A methionine on one of the target's helices, next to a glutamate and close to a loop phenylalanine, gave this site its character: a flexible, greasy side chain with charge on one side and a ring on the other. The target was a VRR-NUC domain-containing protein from an unclassified Dyadobacter, and the binder was a minibinder of 68 residues. Every structure and every shift in binding you will meet here was computed, and none was measured.

The target sequence: MESIRWLESDIQSFIVLKLRDLLQDEPGSYIFWGDMGGMKTTVRTASKAKALGLEQGIPDLFLMFPGHRLVCIELKRKGGVVSGEQKKKHAAMQEMGFPVYVVKAKTPADGWSQVLTILQRYGI

The starting binder: SRKDAQRALALDRAKYIKENFNSYVERVLEKAKKKGGKDEKETLEKIDIAREIYLSMAFIIRNFIASL

Modelled complex:
């Protein structure tokens, strides 16, 4: 355990799987986007987003639910740094009314636990 | 149907995001007007960042709708 370092992408993949499992019974009740932050995405979509500069500083996970519930989550390894560019975009998102949470996780389970805590604030 | 519900949610969220963006831009411009145009570069930067956020989120929603 202590000799294994989890990649941010491994932690994100686990969280995405857990989210899909949690929400599988009500797919029409949410929009989930988690493919842009280093998970599988189409080459065309990723290339187009990069060409437009849209991927810089944008949170890894977007969860959208009815009733004005939109939750953005930036995922980092424990000890990871939120870049200055990310901080600027997160601040602007907050001022626009889009809550942004930073999850710094040592393990996939730790990351999932923090995500669950955030979801509880929104009745999920 | 499930896809109809997902489309309706996506359209509602796109409207919500657009409204929040427009409202934010209005607030930024109003604050700049009260300062008599001081900090023009900061004002333009805030609007540029907000526009990037809006375009990114709108792009995500459009791709989701297209995938239905």
């Amino acid at each position: 355990m202590e000799s294994i370092r989890w990649l941010e992408s491994d932690i994100q993949s686990f969280i995405v799987l857990k989210l899909r499992d949690l929400l599988q019974d009500e797919p029409g009740s949410y929009i989930f986007w988690g493919d842009m932050g280093g998970m599988k995405t189409t080459v065309r979509t990723a290339s187009k987003a990069k060409a437009l500069g849209l991927e810089q500083g944008i949170p890894d996970l977007f969860l959208m639910f009815p009733g004005h519930r939109l939750v953005c989550i930036e995922l980092k390894r424990k000890g990871g740094v939120v870049s200055g560019e990310q901080k600027k975009k997160h601040a602007a998102m907050q001022e626009m009314g889009f809550p942004v949470y930073v999850v710094k996780a040592k393990t996939p389970a730790d990351g999932w636990s923090q995500v669950l805590t955030i979801l509880q604030r929104y009745g999920i | 149907s499930r896809k109809d519900a997902q489309r309706a949610l996506a359209l509602d969220r796109a409207k919500y995001i657009k409204e929040n963006f427009n409202s934010y831009v209005e607030r930024v411009l109003e604050k700049a007007k009260k300062k008599g145009g001081k900090d023009e570069k900061e004002t333009l930067e805030k609007i540029d960042i907000a526009r990037e956020i809006y375009l990114s989120m709108a792009f995500i929603i459009r791709n989701f709708i297209a995938s239905l």

The binder's first helix ran from the target's Pro27 loop across to Glu95, Met96 and Phe98. Its second helix lay against the target's Lys89 helix and the strands carrying Ile31, Trp33 and Phe62. We began with this design as the running best.

## Step 1: Position 64

Should glycine stand in place of the binder's Phe64, the prediction ran, recognition of the target would deteriorate sharply. The phenylalanine, late in the second helix, had rested on the target's Ile31. The variant could not be docked reliably, so its contacts are unknown. Glycine may have cost both hydrophobic cover and helix stability. We kept the starting design.

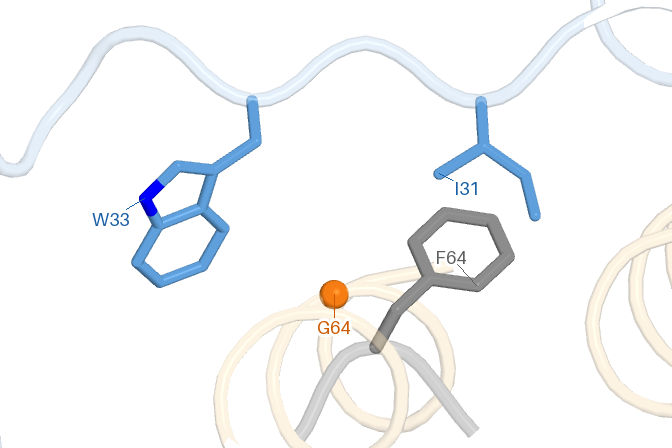
Glycine in place of Phe64, overlaid on the earlier pose near the target's Ile31 and Trp33, with the old side chain gray, the new residue orange and target residues blue. These views use one predicted model apiece and draw its polar contacts as dashes; the description keeps to bonds found in a majority of the models.

## Step 2: Position 13

Once phenylalanine was introduced in place of the binder's Arg13, the predicted interaction strengthened. From the first helix, arginine had lain against the target's Met64; the ring reached Phe65, His68, Arg69 and Leu70 as well. An uncharged ring plausibly suited this largely greasy patch better, even though some contacts around the target's Met96 fell away. This became the running best.

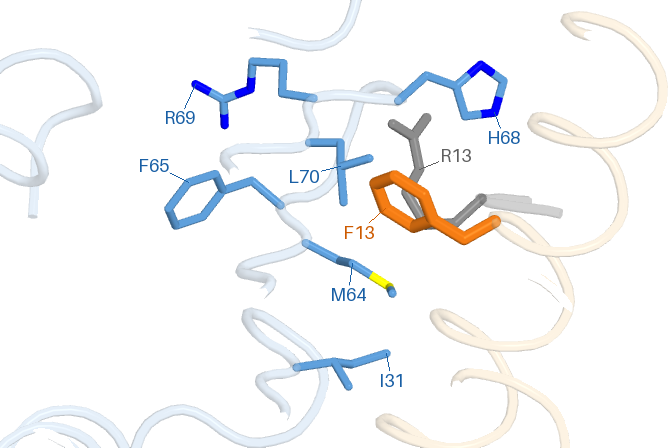
Phenylalanine in place of Arg13, with the target's Met64, Phe65, His68, Arg69 and Leu70.

## Step 3: Position 5

Bearing lysine in place of Ala5, the binder was predicted to hold the target with about the same strength. Contact shifted from the target's Pro27 to Gly28, at the rim of the site, where a charged tip could presumably stay in water. Alanine stayed.

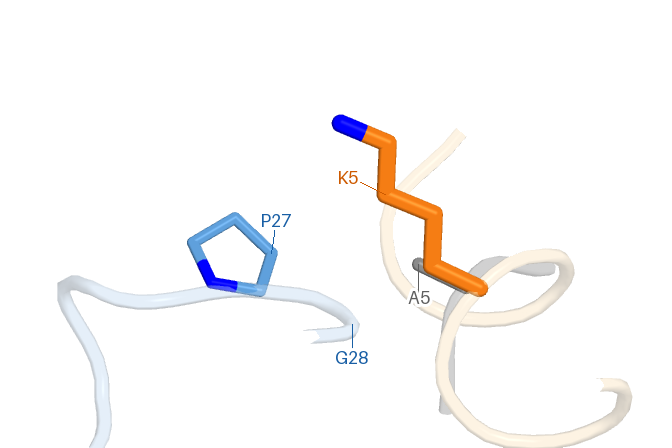
Lysine in place of Ala5, beside the target's Pro27 and Gly28.

## Step 4: Positions 13 and 59

With tyrosine in place of the binder's Phe13 and lysine in place of its Phe59, recognition was expected to continue much as before. Tyrosine gained hydrogen bonds to the target's backbone at Phe65 and Arg69 but left Leu70. Lysine gave up the ring's contacts with the target's Thr45, Lys48, Ala49 and Leu54, merely grazing Leu52. Gains and losses may have cancelled, or both may have been small. Neither change was kept.

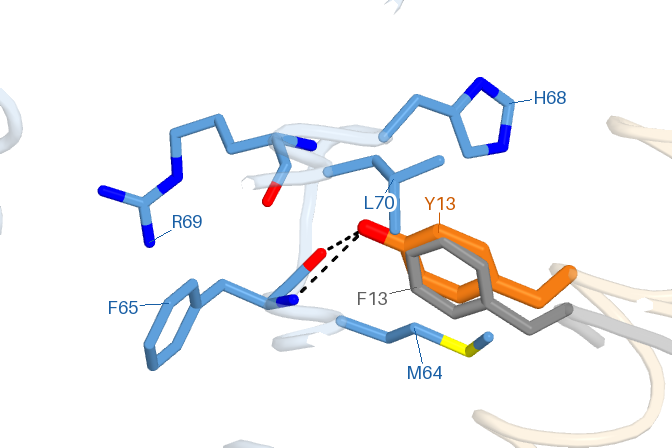
Tyrosine in place of Phe13, with the target's Met64, Phe65, His68, Arg69 and Leu70.

## Step 5: Position 24

Once leucine went in place of the binder's Tyr24, the modelled interaction weakened greatly. This first-helix tyrosine had lain across the target's Glu95 and Met96 and hydrogen-bonded to the glutamate. Leucine touched Met96 and Phe98 but let Glu95 go, and the binder's Asn20 lost its bond to the Met96 backbone. Grease alone was apparently not enough, and tyrosine remained.

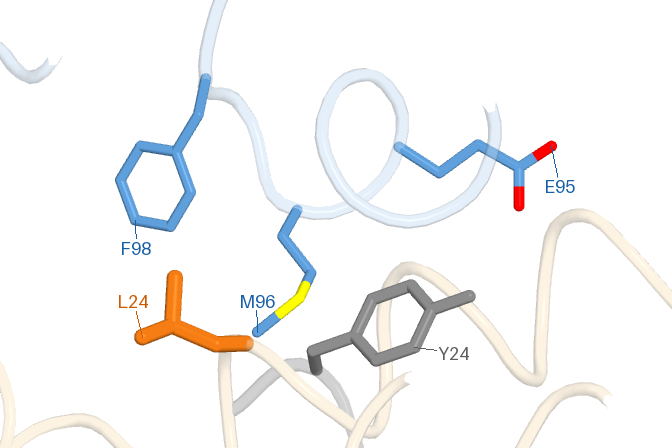
Leucine in place of Tyr24, near the target's Glu95, Met96 and Phe98.

## Step 6: Lysine at 24

Bearing lysine in place of Tyr24, the binder was predicted to bind far less strongly. You might expect lysine to pair with the target's Glu95, but it bonded to the Met96 backbone and settled against Met96 and Phe98. A flexible chain seemed a poor substitute for a flat ring with a hydroxyl. We left the running best alone.

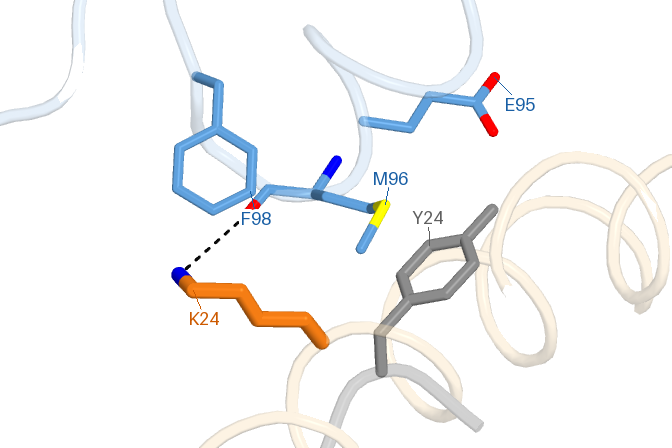
Lysine in place of Tyr24, near the target's Glu95, Met96 and Phe98.

## Step 7: Positions 27 and 60

Should the binder take glutamine in place of Arg27 and phenylalanine in place of Ile60, predicted recognition would stay roughly level. Arginine had only brushed the target's Glu95, and glutamine found no lasting partner. On the second helix, isoleucine had met the target's Trp33 and Phe62, while the larger ring met only Trp33. We kept neither.

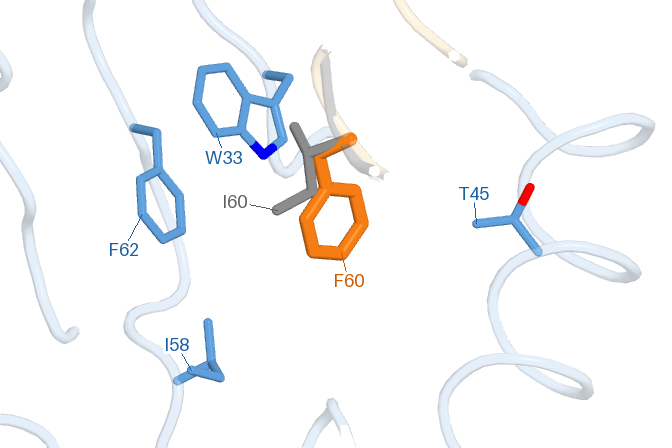
Phenylalanine in place of Ile60, with the target's Trp33, Thr45, Ile58 and Phe62.

## Step 8: Position 56

Once tryptophan stood in place of the binder's Ser56, the computed interaction persisted essentially unaltered. It kept serine's contacts with the target's Leu54 and Ile58 and added Trp33 and Phe62. That looks like good hydrophobic packing, and the contacts do not explain why it earned nothing. Serine stayed.

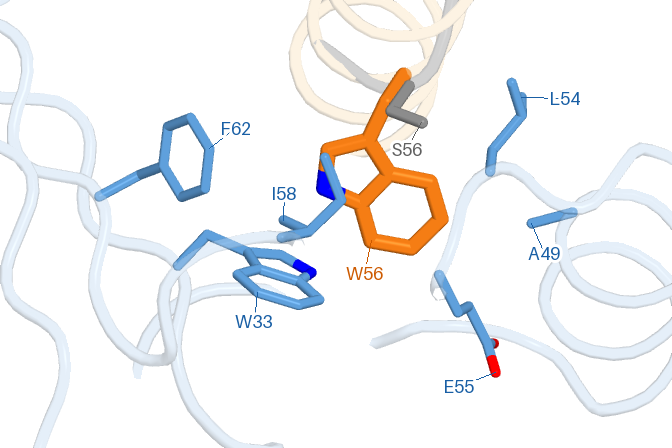
Tryptophan in place of Ser56, among the target's Trp33, Leu54, Ile58 and Phe62.

## Step 9: Position 20

Bearing tryptophan in place of Asn20, the binder was expected to bind much more weakly. Asparagine had hydrogen-bonded to the target's Met96 backbone while leaning on Phe98. Tryptophan touched both residues without that bond, and the binder's Tyr16 and Tyr24 lost packing against Phe98 and Glu95, respectively. The big ring probably disturbed its neighbours, and it was not kept.

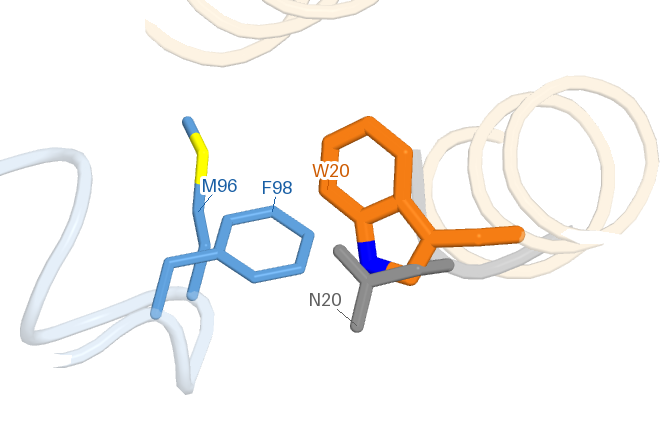
Tryptophan in place of Asn20, beside the target's Met96 and Phe98.

## Step 10: Positions 10 and 12

With leucine in place of the binder's Ala10 and serine in place of its Asp12, recognition was forecast to hold about steady. Leucine firmed up a faint contact with the target's Ile31, and serine took over aspartate's hydrogen bond to His68. Notice that the binder's Tyr24 lost its bond to Glu95 here, so that bond may not be the whole of the tyrosine's value. The running best stood.

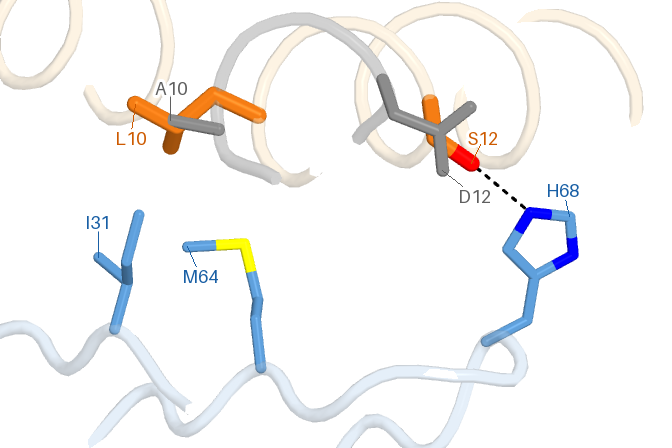
Leucine in place of Ala10 and serine in place of Asp12, with the target's Ile31, Met64 and His68.

## Step 11: Position 50

Once threonine was put in place of the binder's Ala50, the predicted interaction weakened. Both sat against the target's Met96, while the binder's Glu52 came away from Lys89. Threonine is branched, partly polar and less comfortable in a helix, so it may have fitted this close contact poorly. Alanine remained.

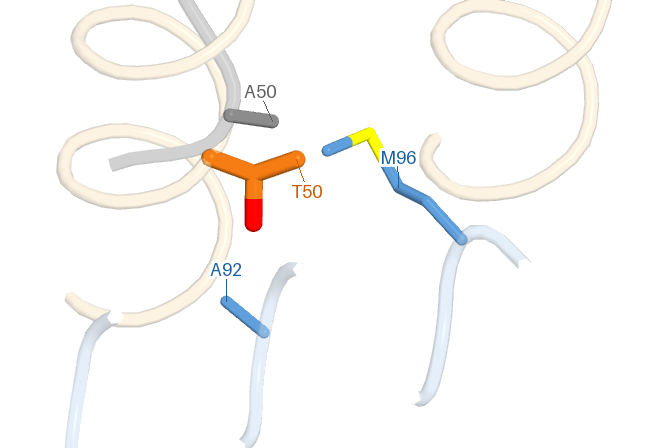
Threonine in place of Ala50, near the target's Ala92 and Met96.

## Step 12: Positions 24 and 46

Bearing histidine in place of Tyr24 and leucine in place of Lys46, the binder was modelled as binding far less strongly. Histidine lost the target's Glu95 and only skimmed Met96 and Phe98, and the binder's Asn20 lost its hold on both. Leucine traded a faint touch on Glu95 for contact with Ala92. Earlier steps made the missing tyrosine the likelier cause, though the pair was not separated. Both were dropped.

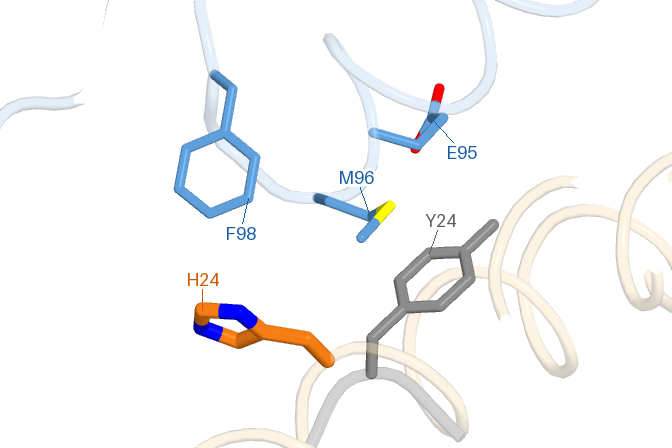
Histidine in place of Tyr24, near the target's Glu95, Met96 and Phe98.

## Step 13: Positions 13 and 60

Should alanine go in place of the binder's Phe13 and glycine in place of its Ile60, the prediction was that recognition would improve. Alanine kept only the target's Met64, and glycine left Phe62 and scarcely reached Trp33. Elsewhere, the binder's Arg2 gained a hydrogen bond to Gln24 and its Gln6 bonded to the backbone of Pro27 and Tyr30, although its Glu45 lost a salt bridge with Lys88.

Less bulk perhaps let the helices settle differently. Yet those Gln6 bonds had also appeared in much poorer variants, so they cannot be the whole explanation, and neither change can be credited alone. The pair became the running best.

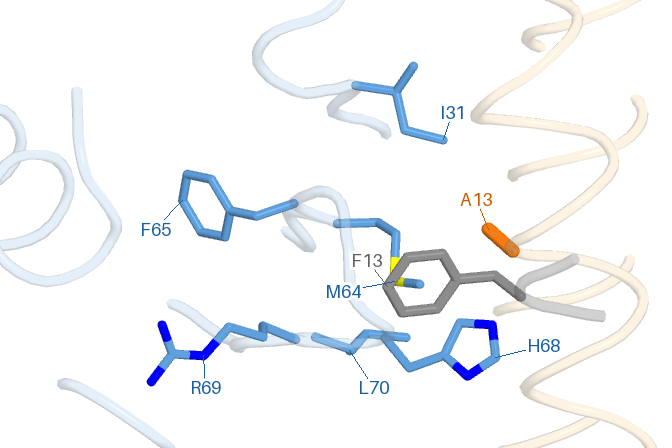
Alanine in place of Phe13, with the target's Ile31, Met64, Phe65, His68, Arg69 and Leu70.

## Step 14: Positions 16 and 17

Once the binder had glutamate in place of Tyr16 and tryptophan in place of Ile17, the computed interaction weakened severely. Tyrosine had spanned the target's Met64, His68 and Phe98; glutamate kept only His68. Isoleucine had just grazed Leu70, whereas tryptophan pressed against Met96 and Phe98. Contacts with the Pro27 loop also slipped. Charge on a greasy patch, added bulk, or both could have been responsible, and we kept neither change.

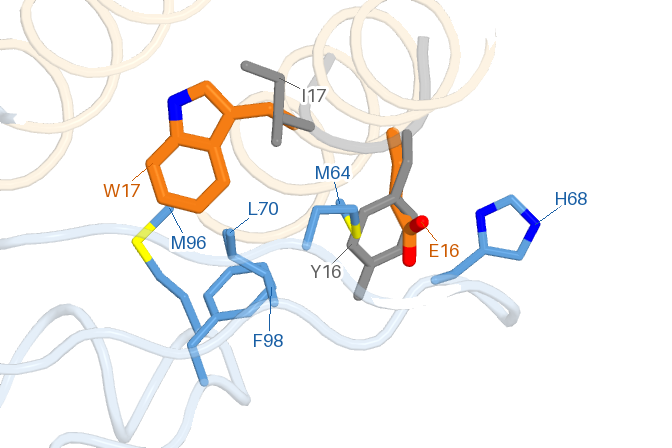
Glutamate in place of Tyr16 and tryptophan in place of Ile17, with the target's Met64, His68, Leu70, Met96 and Phe98.

## Step 15: Positions 23 and 59

Bearing asparagine in place of both Ser23 and Phe59, the binder was predicted to bind about as strongly. Neither position held a stable contact before or after, the phenylalanine having already come away from the target in the running best. Both presumably faced water, and we left them as they were.

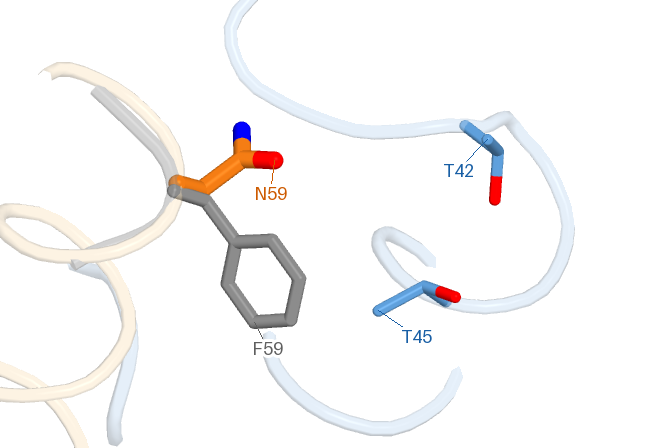
Asparagine in place of Phe59, with the target's Thr42 and Thr45.

## Step 16: Position 12

Should serine alone be put in place of the binder's Asp12, modelled recognition would continue more or less unaltered. This time the hydrogen bond to the target's His68 faded to a slight touch, which suggested that the bond contributed little. Aspartate stayed.

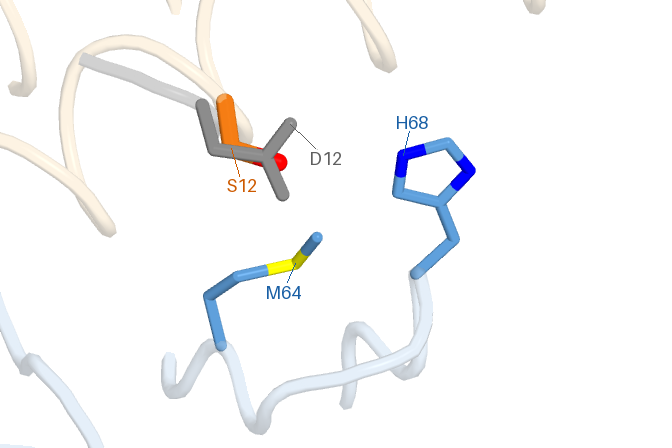
Serine in place of Asp12, near the target's Met64 and His68.

## Step 17: Positions 13 and 24

Once the binder carried leucine in place of Ala13 and tryptophan in place of Tyr24, the predicted interaction fell steeply. Leucine added the target's Ile31 and His68 to Met64. Tryptophan still covered Glu95 and Met96 but made no hydrogen bond, and the binder's Asn20 came off Phe98. Position 13 had accepted large residues before, so I would suspect the tryptophan, though it was not tested alone. Neither was carried forward.

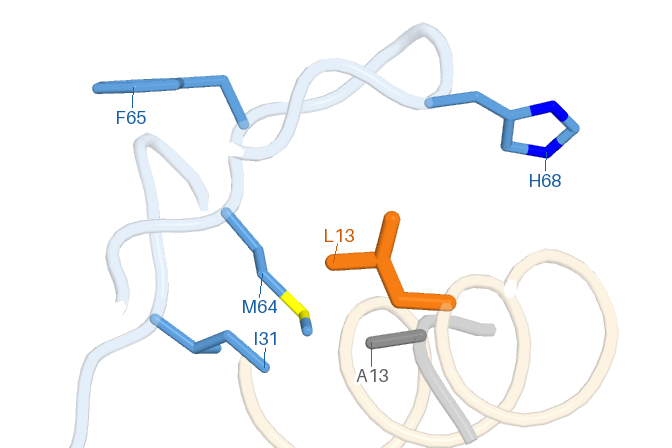
Leucine in place of Ala13, with the target's Ile31, Met64, Phe65 and His68.

## Step 18: Position 52

Bearing glutamine in place of Glu52, the binder was expected to bind with much the same strength. Both residues lay against the target's Leu54 and Lys89, and glutamine added a hydrogen bond to the lysine. A negative charge seemed unnecessary here, but glutamate remained.

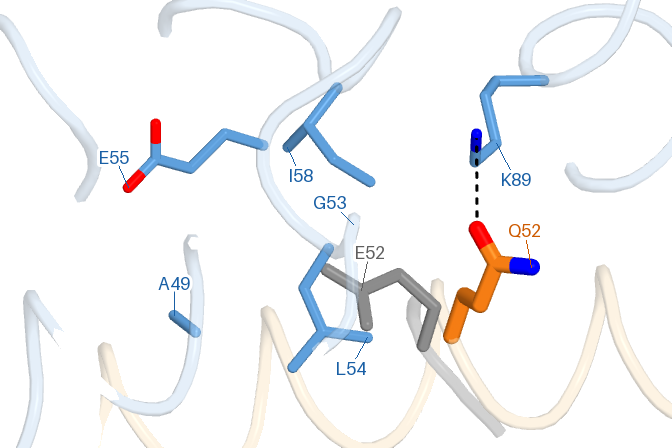
Glutamine in place of Glu52, near the target's Leu54, Glu55, Ile58 and Lys89.

## Step 19: Position 27

With phenylalanine in place of the binder's Arg27, recognition was predicted to be little changed. Arginine had lightly touched the target's Glu95 and Met96, while the ring rested on Glu95. This edge position seemed indifferent to the chemistry offered, and arginine stayed.

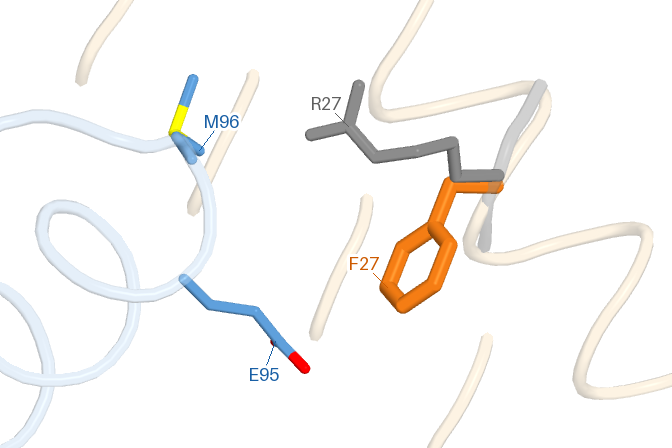
Phenylalanine in place of Arg27, beside the target's Glu95 and Met96.

## The overall picture

The best design came from step 13, with alanine in place of the original Arg13 and glycine in place of Ile60. It was predicted to bind far better than the start, with a confidently modelled interface.

Its sequence: SRKDAQRALALDAAKYIKENFNSYVERVLEKAKKKGGKDEKETLEKIDIAREIYLSMAFGIRNFIASL

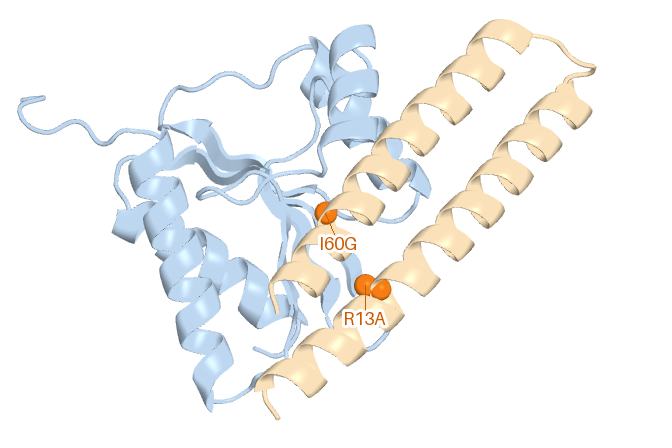
The whole final complex, with the target pale blue, the binder pale orange and the side chains that differ from the start as orange spheres.

So what did this target want? The predictions favored tyrosine at binder position 24, lying over the target's Glu95 and Met96, with Asn20 bonding to the Met96 backbone and a small alanine at 50. They favored keeping Phe64 against the target's Ile31 and, less certainly, Tyr16 across Met64, His68 and Phe98. The binder's Leu9, Ile53 and Met57 supplied broad hydrophobic contact, and Arg2 and Gln6 supplied hydrogen bonds near the Pro27 loop, though none of these was varied.

At binder position 13, phenylalanine was preferred to arginine, and alanine did better still when paired with glycine at 60. Positions 5, 12, 23, 27, 52, 56 and 59 tolerated what was tried. The predictions argued against replacing Tyr24, crowding the target's Met96 and Phe98 with tryptophan, putting threonine at 50 or stripping position 64 to glycine, and they did not reliably reward a side chain simply for touching more of the target.